Minibinder variants against an oxidoreductase

Target oxidoreductase sequence: MADKIGVALIGGGRTGTPMLKELLKYPYISIIGVADLNPTAEGIKIAAEKGIYTTSDPMALVGKGDDIDILIEVSGDTALKKAVKAAFAKSGNKKTIIMHDLIARLFISVCTHQSELIPTVHPDDVGIGN

Starting minibinder, 81 residues: SVPDELIELLNSYVSDEHKGKVDKIVRVFADAGLNDAPDFILNVMRSSDDPRKAVIKAFIEHADDPDYSMLLFLVFVILYN

Folding the sequences together gives this model.
Amino acid sequence: MADKIGVALIGGGRTGTPMLKELLKYPYISIIGVADLNPTAEGIKIAAEKGIYTTSDPMALVGKGDDIDILIEVSGDTALKKAVKAAFAKSGNKKTIIMHDLIARLFISVCTHQSELIPTVHPDDVGIGN
Amino acid sequence: SVPDELIELLNSYVSDEHKGKVDKIVRVFADAGLNDAPDFILNVMRSSDDPRKAVIKAFIEHADDPDYSMLLFLVFVILYN
Repeated sequence: MADKIGVALIGGGRTGTPMLKELLKYPYISIIGVADLNPTAEGIKIAAEKGIYTTSDPMALVGKGDDIDILIEVSGDTALKKAVKAAFAKSGNKKTIIMHDLIARLFISVCTHQSELIPTVHPDDVGIGN
Repeated sequence: SVPDELIELLNSYVSDEHKGKVDKIVRVFADAGLNDAPDFILNVMRSSDDPRKAVIKAFIEHADDPDYSMLLFLVFVILYN
């Protein structure tokens, strides 16, 4: 059985939908789950149509544990990334890579063909490098 | 096959607890069947005294080639963990 990169996405709205669509193009990426507080979010509908796990509770994705190689958080909730990091640590998972804000913003900007980098919602997640 | 030099270089950017995931990501993208991708990425990273900026530039320049753009992006995720 070939390994895939397990990706979890928190945020299935206008920002998360183009990211989800892009990720789904690649056979070596497995979408472990998509979370959004709004059950009618387009990303939730797409994931559900493809049989991908969906939830209205981002903390339910933490329960997927080590299956998640990369977690992407693009919900616009300024406190959620810190809460998710803490929940992973509490569960004993130090291995999941939680995507840096700059990287998420770059990926979104490319996926949506933006001429400028989208604004940060995690200003304390700053800097390149150290 | 993935060059040992690339694996060592990428692992120099991560803490010990993430190295298992980094190794998995590198293996998966190398096994995706791109002939030159690992050597291309290594050359991109070695072409600059700032490998993180070099990978960003290469990702933008290759954005219309989905095999290279996604693999460059995944390397970029590793470099900024």

The site on the target combines a hydrophobic surface, including Ile5, Tyr26, Tyr28, Ile70, Ile103, Leu106 and Phe107, with charged loops carrying Asp3, Asp66, Asp69, Lys94 and Lys95. Binder helix 2 runs along the charged loops toward target Ile5 and Tyr28, while helices 4 and 5 cover the rest of the hydrophobic surface. All structures and binding outcomes here are computed rather than measured.

Trial 1 places V28N and M70P in the starting design, and predicted binding shifts sharply for the worse. Binder Val28 originally rests against target Ile5 and Tyr28, and binder Met70 lies among target Tyr26, Tyr28, Ile29 and Phe107. The variant cannot be placed reliably on the target. Proline may disrupt helix 5 and asparagine may suit its nonpolar neighbours poorly, but the effects are not separated. Neither mutation is kept.

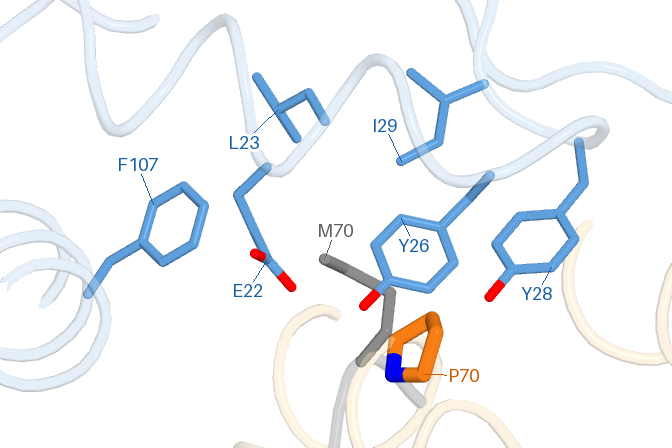
M70P is shown with the old side chain in gray, the new one in orange, and target residues including Tyr26, Tyr28 and Phe107 in blue. Only one of the repeated predictions is pictured each time, with dashes for its possible hydrogen bonds; some don't hold up in repeat predictions, and the text doesn't count them.

Trial 2 pairs E17D with F59D, a roughly neutral change for predicted binding. Binder Asp17 meets target Lys94 as the glutamate does, and Asp59 on helix 4 stays against target Leu106 and Val110. Binder Ile56 and Ile60 now also reach Leu106, perhaps offsetting the loss of the ring. The starting design stays.

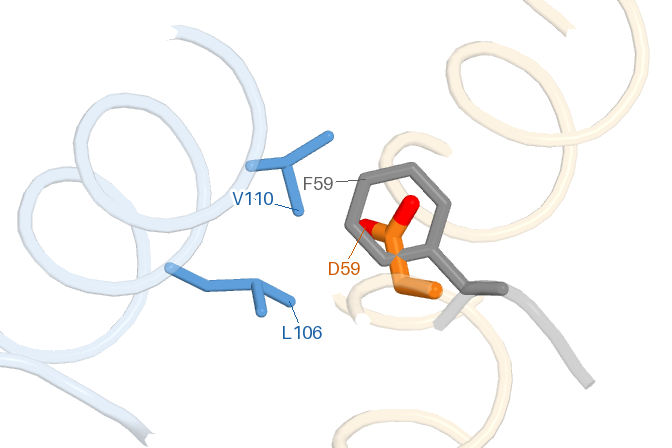
F59D is shown beside target Leu106 and Val110.

In trial 3, with the start as the baseline, K21W lowers predicted affinity. Lys21 on binder helix 2 forms salt bridges with target Asp66 and Asp69 and hydrogen bonds to the Asp66 backbone. Tryptophan trades these for contact with target Ile5 and Ile70 and a bond to the Lys95 backbone. Binder Ile25 loses those same isoleucines, which suggests that the large ring crowds it out. The mutation is dropped.

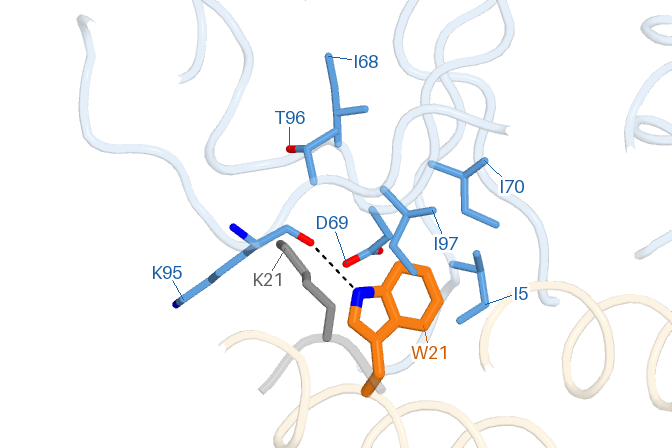
K21W is shown among target Ile5, Asp69, Ile70, Lys95 and Ile97.

Trial 4 puts K21R and Y80F into the start and shifts predicted binding unfavorably. Arginine enlarges the charged group facing the target aspartates, while phenylalanine removes the hydroxyl from a helix 5 residue that touches target Ile103 and Ile128. The modelled complex is too uncertain to show which matters, and both are dropped.

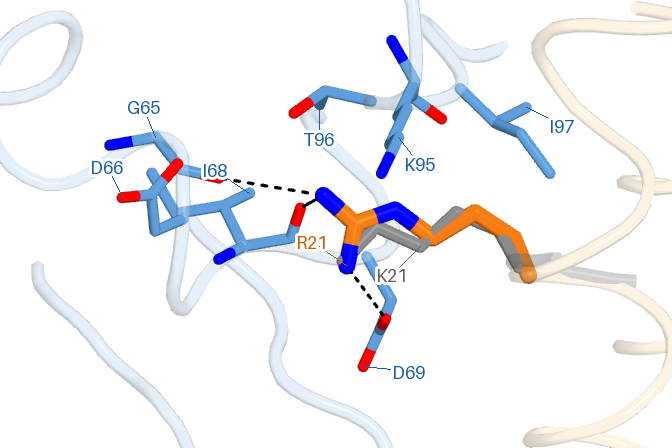
K21R is shown near target Asp66, Asp69 and Lys95.

Trial 5, P66Y with Y80L, amounts to a large downgrade in predicted binding. Pro66, in a binder loop, lies against target Tyr26 and hydrogen bonds to it through the backbone. Replacing it may loosen the loop, and leucine at binder position 80 offers target Ile103 less surface than tyrosine. No dependable arrangement emerges to test either idea, and the pair is set aside.

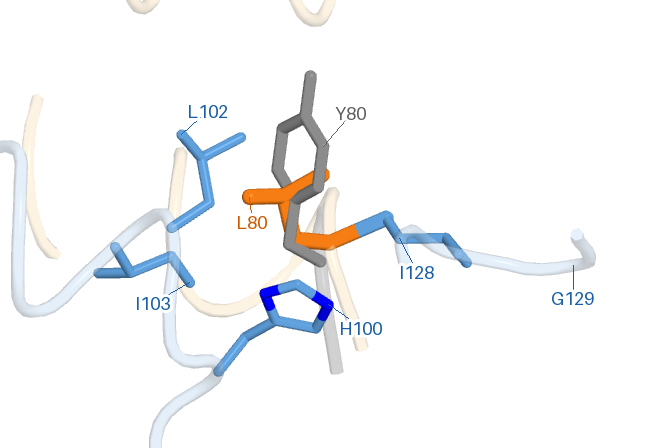
Y80L is shown with target His100, Leu102, Ile103 and Ile128.

In trial 6, again relative to the start, K21R with N81Q greatly lowers expected affinity. The binder's terminal Asn81 only grazes target Ile97, and the variant has no trustworthy placement. Arginine at position 21 is common to this trial and trial 4, which casts suspicion on it without isolating it. Neither mutation is retained.

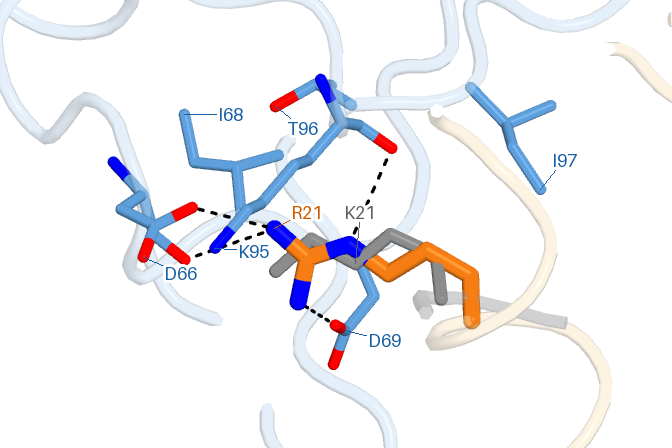
K21R is shown against target Asp66, Asp69, Lys95 and Ile97.

Trial 7 introduces I25Y and M70F, and predicted binding moves far in the unfavorable direction. Binder Ile25 originally fits against target Ile5 and Ile70, while binder Met70 sits among the target's aromatic rings. Larger, stiffer side chains may overfill these spaces, though the new contacts cannot be read with confidence. The start remains the best design so far.

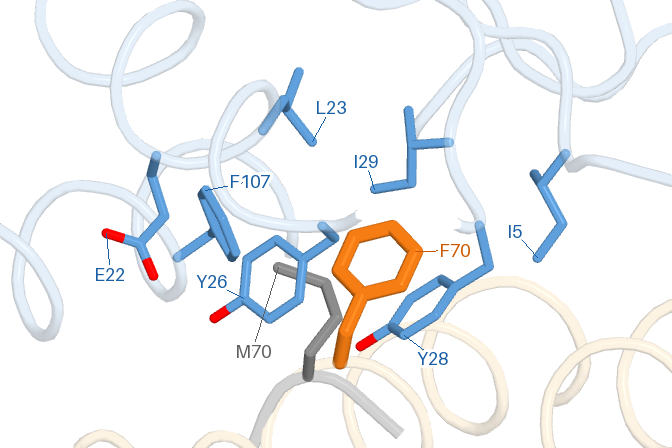
M70F is shown among target Leu23, Tyr26, Tyr28, Ile29 and Phe107.

Trial 8 combines F73M and F76L on helix 5, a large upgrade to predicted binding. Binder Met73 keeps target Ile103 and Phe107 but leaves Met99, and binder Leu76 keeps target Ile103 but leaves Leu106. Binder Ile56 and Ile60 take up Leu106, and binder Ser69 gains a hydrogen bond to target Tyr26. Contact is lost between binder Ile25 and target Ile70, and between binder Tyr80 and target Ile128. The slimmer side chains plausibly let helices 4 and 5 settle better. The credit belongs to the pair, and both are carried forward.

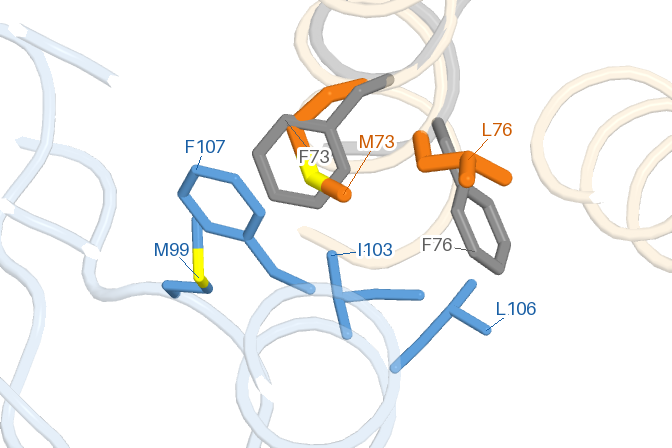
F73M and F76L are shown with target Met99, Ile103, Leu106 and Phe107.

In trial 9, with that new design as the baseline, H18K and F59Y raise predicted affinity. Like histidine, binder Lys18 hydrogen bonds to the backbone of target Lys94 and lies along Lys95 and Ile97. Like phenylalanine, binder Tyr59 covers target Leu106 and Val110. These unchanged contacts do not explain the gain. Both mutations join the best design so far.

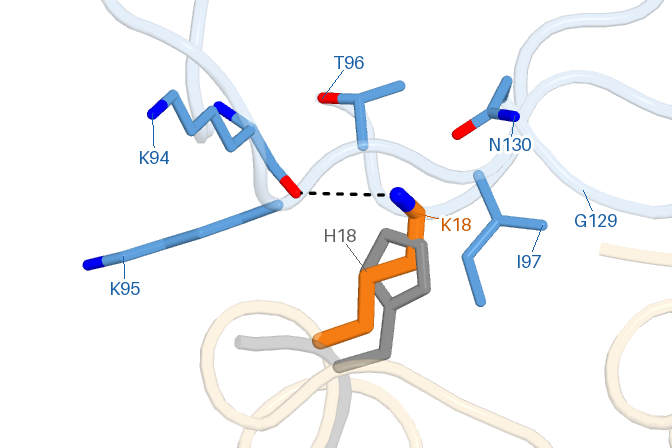
H18K is shown beside target Lys94, Lys95 and Ile97.

Trial 10 places E17Y in the best design so far, with a strongly unfavorable shift in predicted binding. Tyrosine still touches target Lys94 but lacks the glutamate's complementary charge. Nearby, binder Lys18 loses its hydrogen bond to the Lys94 backbone, and binder Lys21 switches its backbone partner from target Asp66 to Lys95. Since aspartate is tolerated in trial 2, lost charge or added bulk is a likely cause. Glu17 stays.

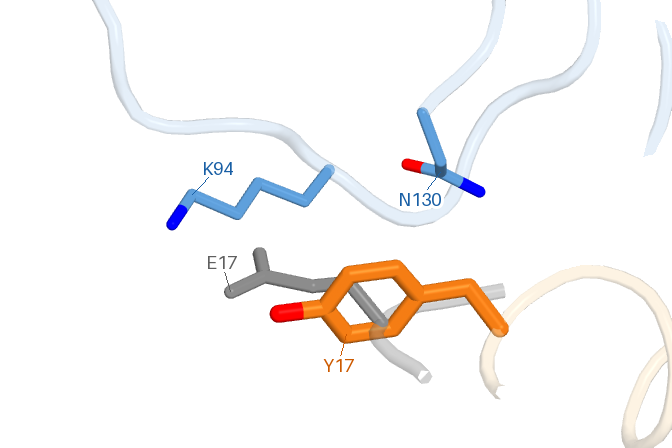
E17Y is shown with target Lys94 and Asn130.

Trial 11, K21R with M73F, reads as a downgrade to modelled binding. Binder Arg21 adds hydrogen bonds to the backbone of target Ile68 and Lys95 but loses the Asp66 salt bridge. Binder Phe73 regains target Met99, while binder Ser69 loses its bond to target Tyr26 and binder Met70 leaves target Leu23. This partly reverses the rearrangement of trial 8, although either mutation could be responsible. Both are discarded.

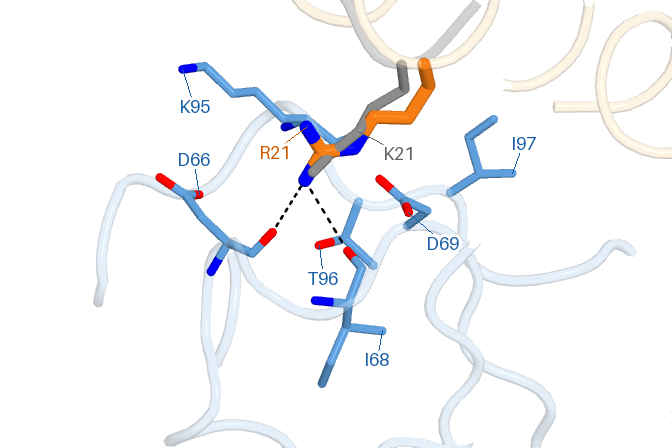
K21R is shown near target Asp66, Ile68, Asp69 and Lys95.

In trial 12, K18Q and Y80F keep predicted affinity near that of the best design so far. Binder Gln18 still touches target Lys95 but gives up Ile97 and the Lys94 backbone bond. Binder Phe80 meets target His100, Leu102 and Ile103 just as tyrosine does. Neither that bond nor the hydroxyl appears essential, but the pair is not adopted.

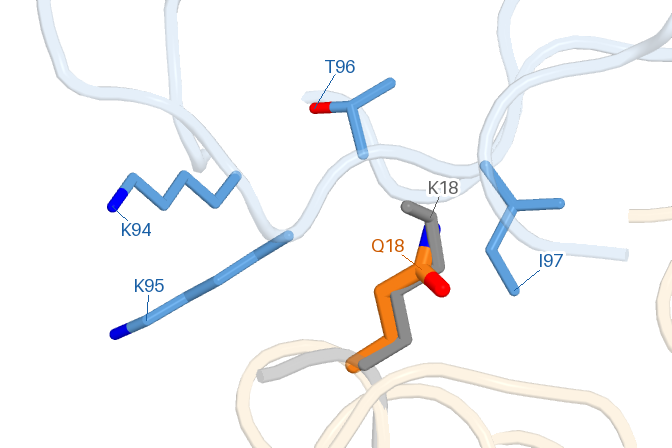
K18Q is shown alongside target Lys94, Lys95 and Ile97.

Trial 13 makes V28S and R52A, leaving predicted binding about where it was. Binder Ser28 keeps target Ile5, loses Tyr28 and adds a hydrogen bond to the Asp3 backbone, which may compensate as binder Arg27 loses its salt bridge to Asp3. Position 52 on helix 4 has no consistent target contact before or after. Neither mutation is kept.

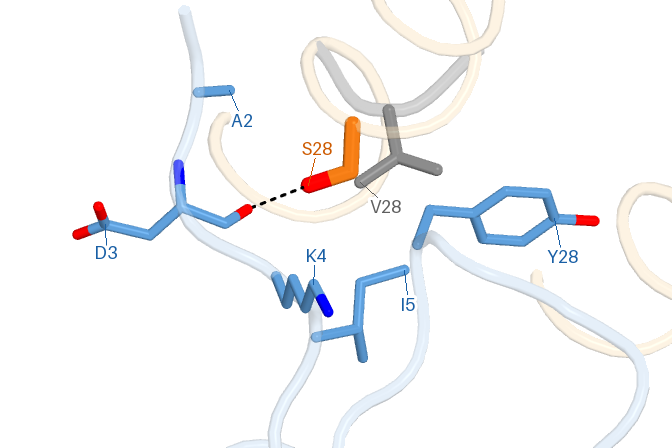
V28S is shown with target Asp3, Lys4, Ile5 and Tyr28.

Trial 14 brings S69L and M73Y, a predicted downgrade to binding. Binder Leu69 cannot make the serine's hydrogen bond to target Tyr26 and only brushes Val110. Binder Tyr73 reaches target Met99 while binder Met70 loses target Leu23, echoing trial 11. A ring at position 73 may seat helix 5 less well, but the missing hydrogen bond could matter too. The pair is dropped.

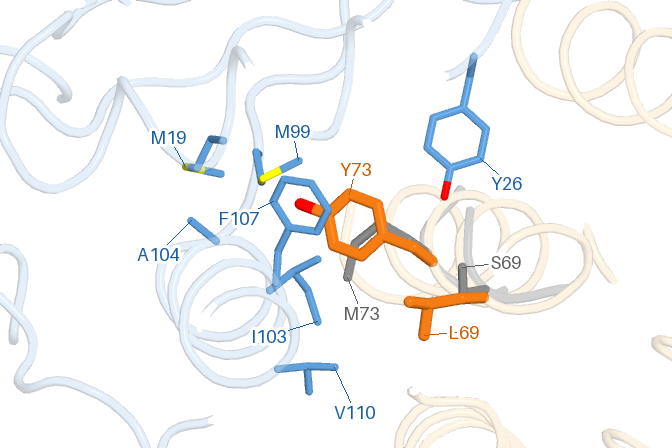
M73Y and S69L are shown among target Tyr26, Met99, Ile103, Phe107 and Val110.

In trial 15, L79F and Y80G lower computed affinity relative to the best design so far. Glycine removes the binder ring that covers target His100, Leu102 and Ile103, and may weaken the end of helix 5. Binder Phe79 reaches target Ile128, where leucine has no regular contact, but this apparently does not make up the difference. Neither is retained.

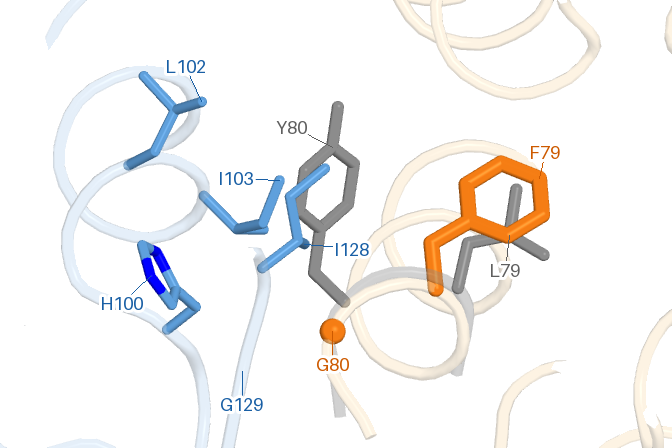
Y80G and L79F are shown with target His100, Leu102, Ile103 and Ile128.

Trial 16 places K21T in the best design so far and leaves predicted binding essentially unchanged. Threonine gives up the salt bridges to target Asp66 and Asp69, yet touches Asp69 and Ile97 and hydrogen bonds to the Lys95 backbone. A small polar residue can apparently stand in for the positive charge. The binder keeps Lys21.

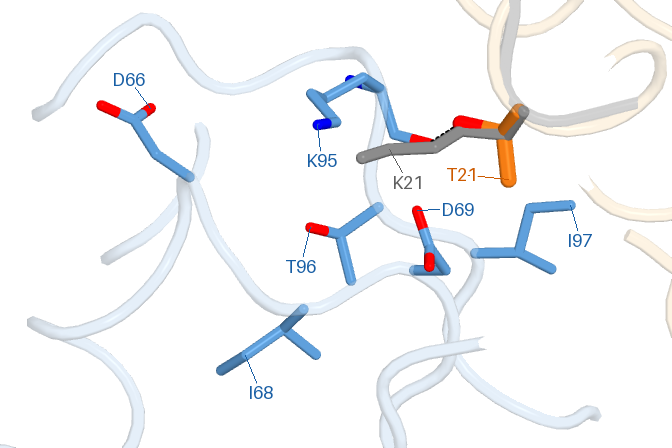
K21T is shown near target Asp66, Asp69, Lys95 and Ile97.

Trial 17, F29L on helix 2, counts as an upgrade to predicted binding. Binder Phe29 has no lasting contact with the target, whereas Leu29 rests against target Tyr28. Binder Val28 releases that tyrosine and binder Arg27 loses its salt bridge to target Asp3, while binder Lys21 gains target Ile97. Leucine probably fits beside the tyrosine ring more easily, and it is carried forward.

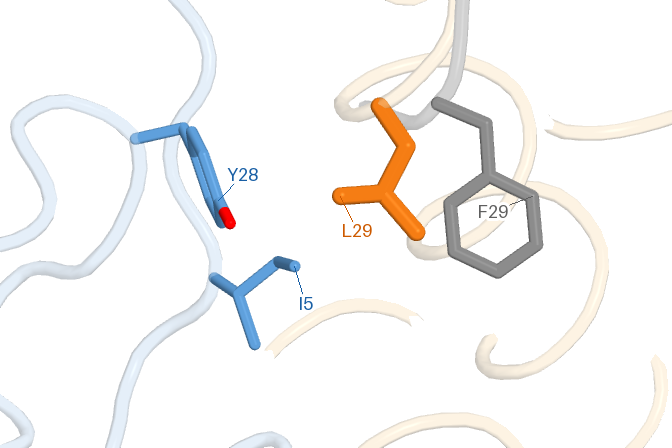
F29L is shown beside target Ile5 and Tyr28.

In trial 18, against this updated baseline, K21L and Y59V lower predicted affinity. Binder Leu21 loses the lysine's polar interactions and moves onto target Ile5 and Ile70, while binder Ile25 loses Ile5, much as in trial 3. Binder Lys24 also ends up near the like charge of target Lys95. Binder Val59 keeps target Leu106 but falls short of Val110. Either mutation may contribute, and both are dropped.

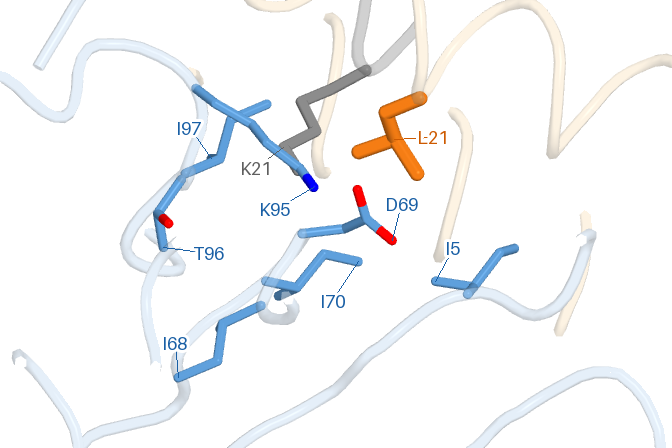
K21L is shown among target Ile5, Asp69, Ile70 and Lys95.

The best design overall comes from trial 17 and carries H18K, F29L, F59Y, F73M and F76L. It is predicted to bind far better than the start, and its interface is modelled with confidence.

Final sequence: SVPDELIELLNSYVSDEKKGKVDKIVRVLADAGLNDAPDFILNVMRSSDDPRKAVIKAYIEHADDPDYSMLLMLVLVILYN

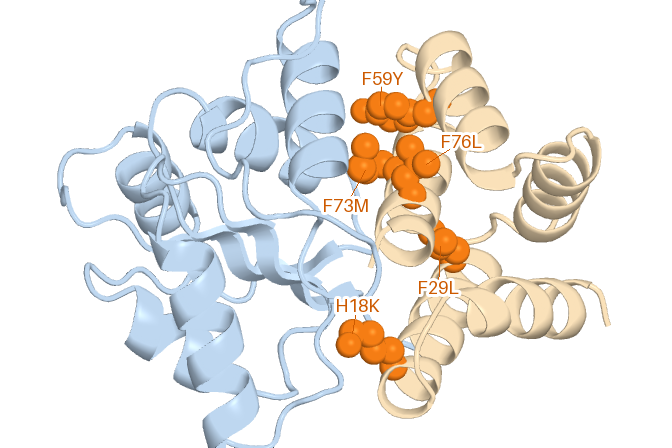
The whole final complex is shown with the target in pale blue, the binder in pale orange and the side chains that differ from the start as orange spheres.

On the target's hydrophobic surface, the predictions favor mostly medium-sized, nonaromatic side chains. Binder Met73 and Leu76, as a pair, suit the area around target Ile103 and Phe107, and binder Leu29 suits target Tyr28. Binder Ile25, Leu74 and Val77 cover the patch around target Ile5 and Ile70, while binder Met70 lies among the target aromatics and Ser69 bonds to target Tyr26. Rings have a place at binder position 80, where tyrosine or phenylalanine covers target Leu102 and Ile103, and at position 59, where tyrosine is favored together with Lys18, although aspartate is tolerated in one pairing.

Along the charged loops, the predictions favor an acidic residue at binder position 17 beside target Lys94, and lysine or threonine at position 21 beside target Asp69, which also pairs with binder Lys24. Glutamine at 18 and serine at 28 appear acceptable. The clearest things to avoid are tyrosine at 17 and tryptophan at 21. On the weaker evidence of paired mutations, the predictions also disfavor arginine or leucine at 21, rings at 25, 70 or 73, proline within helix 5, and loss of the ring at 80.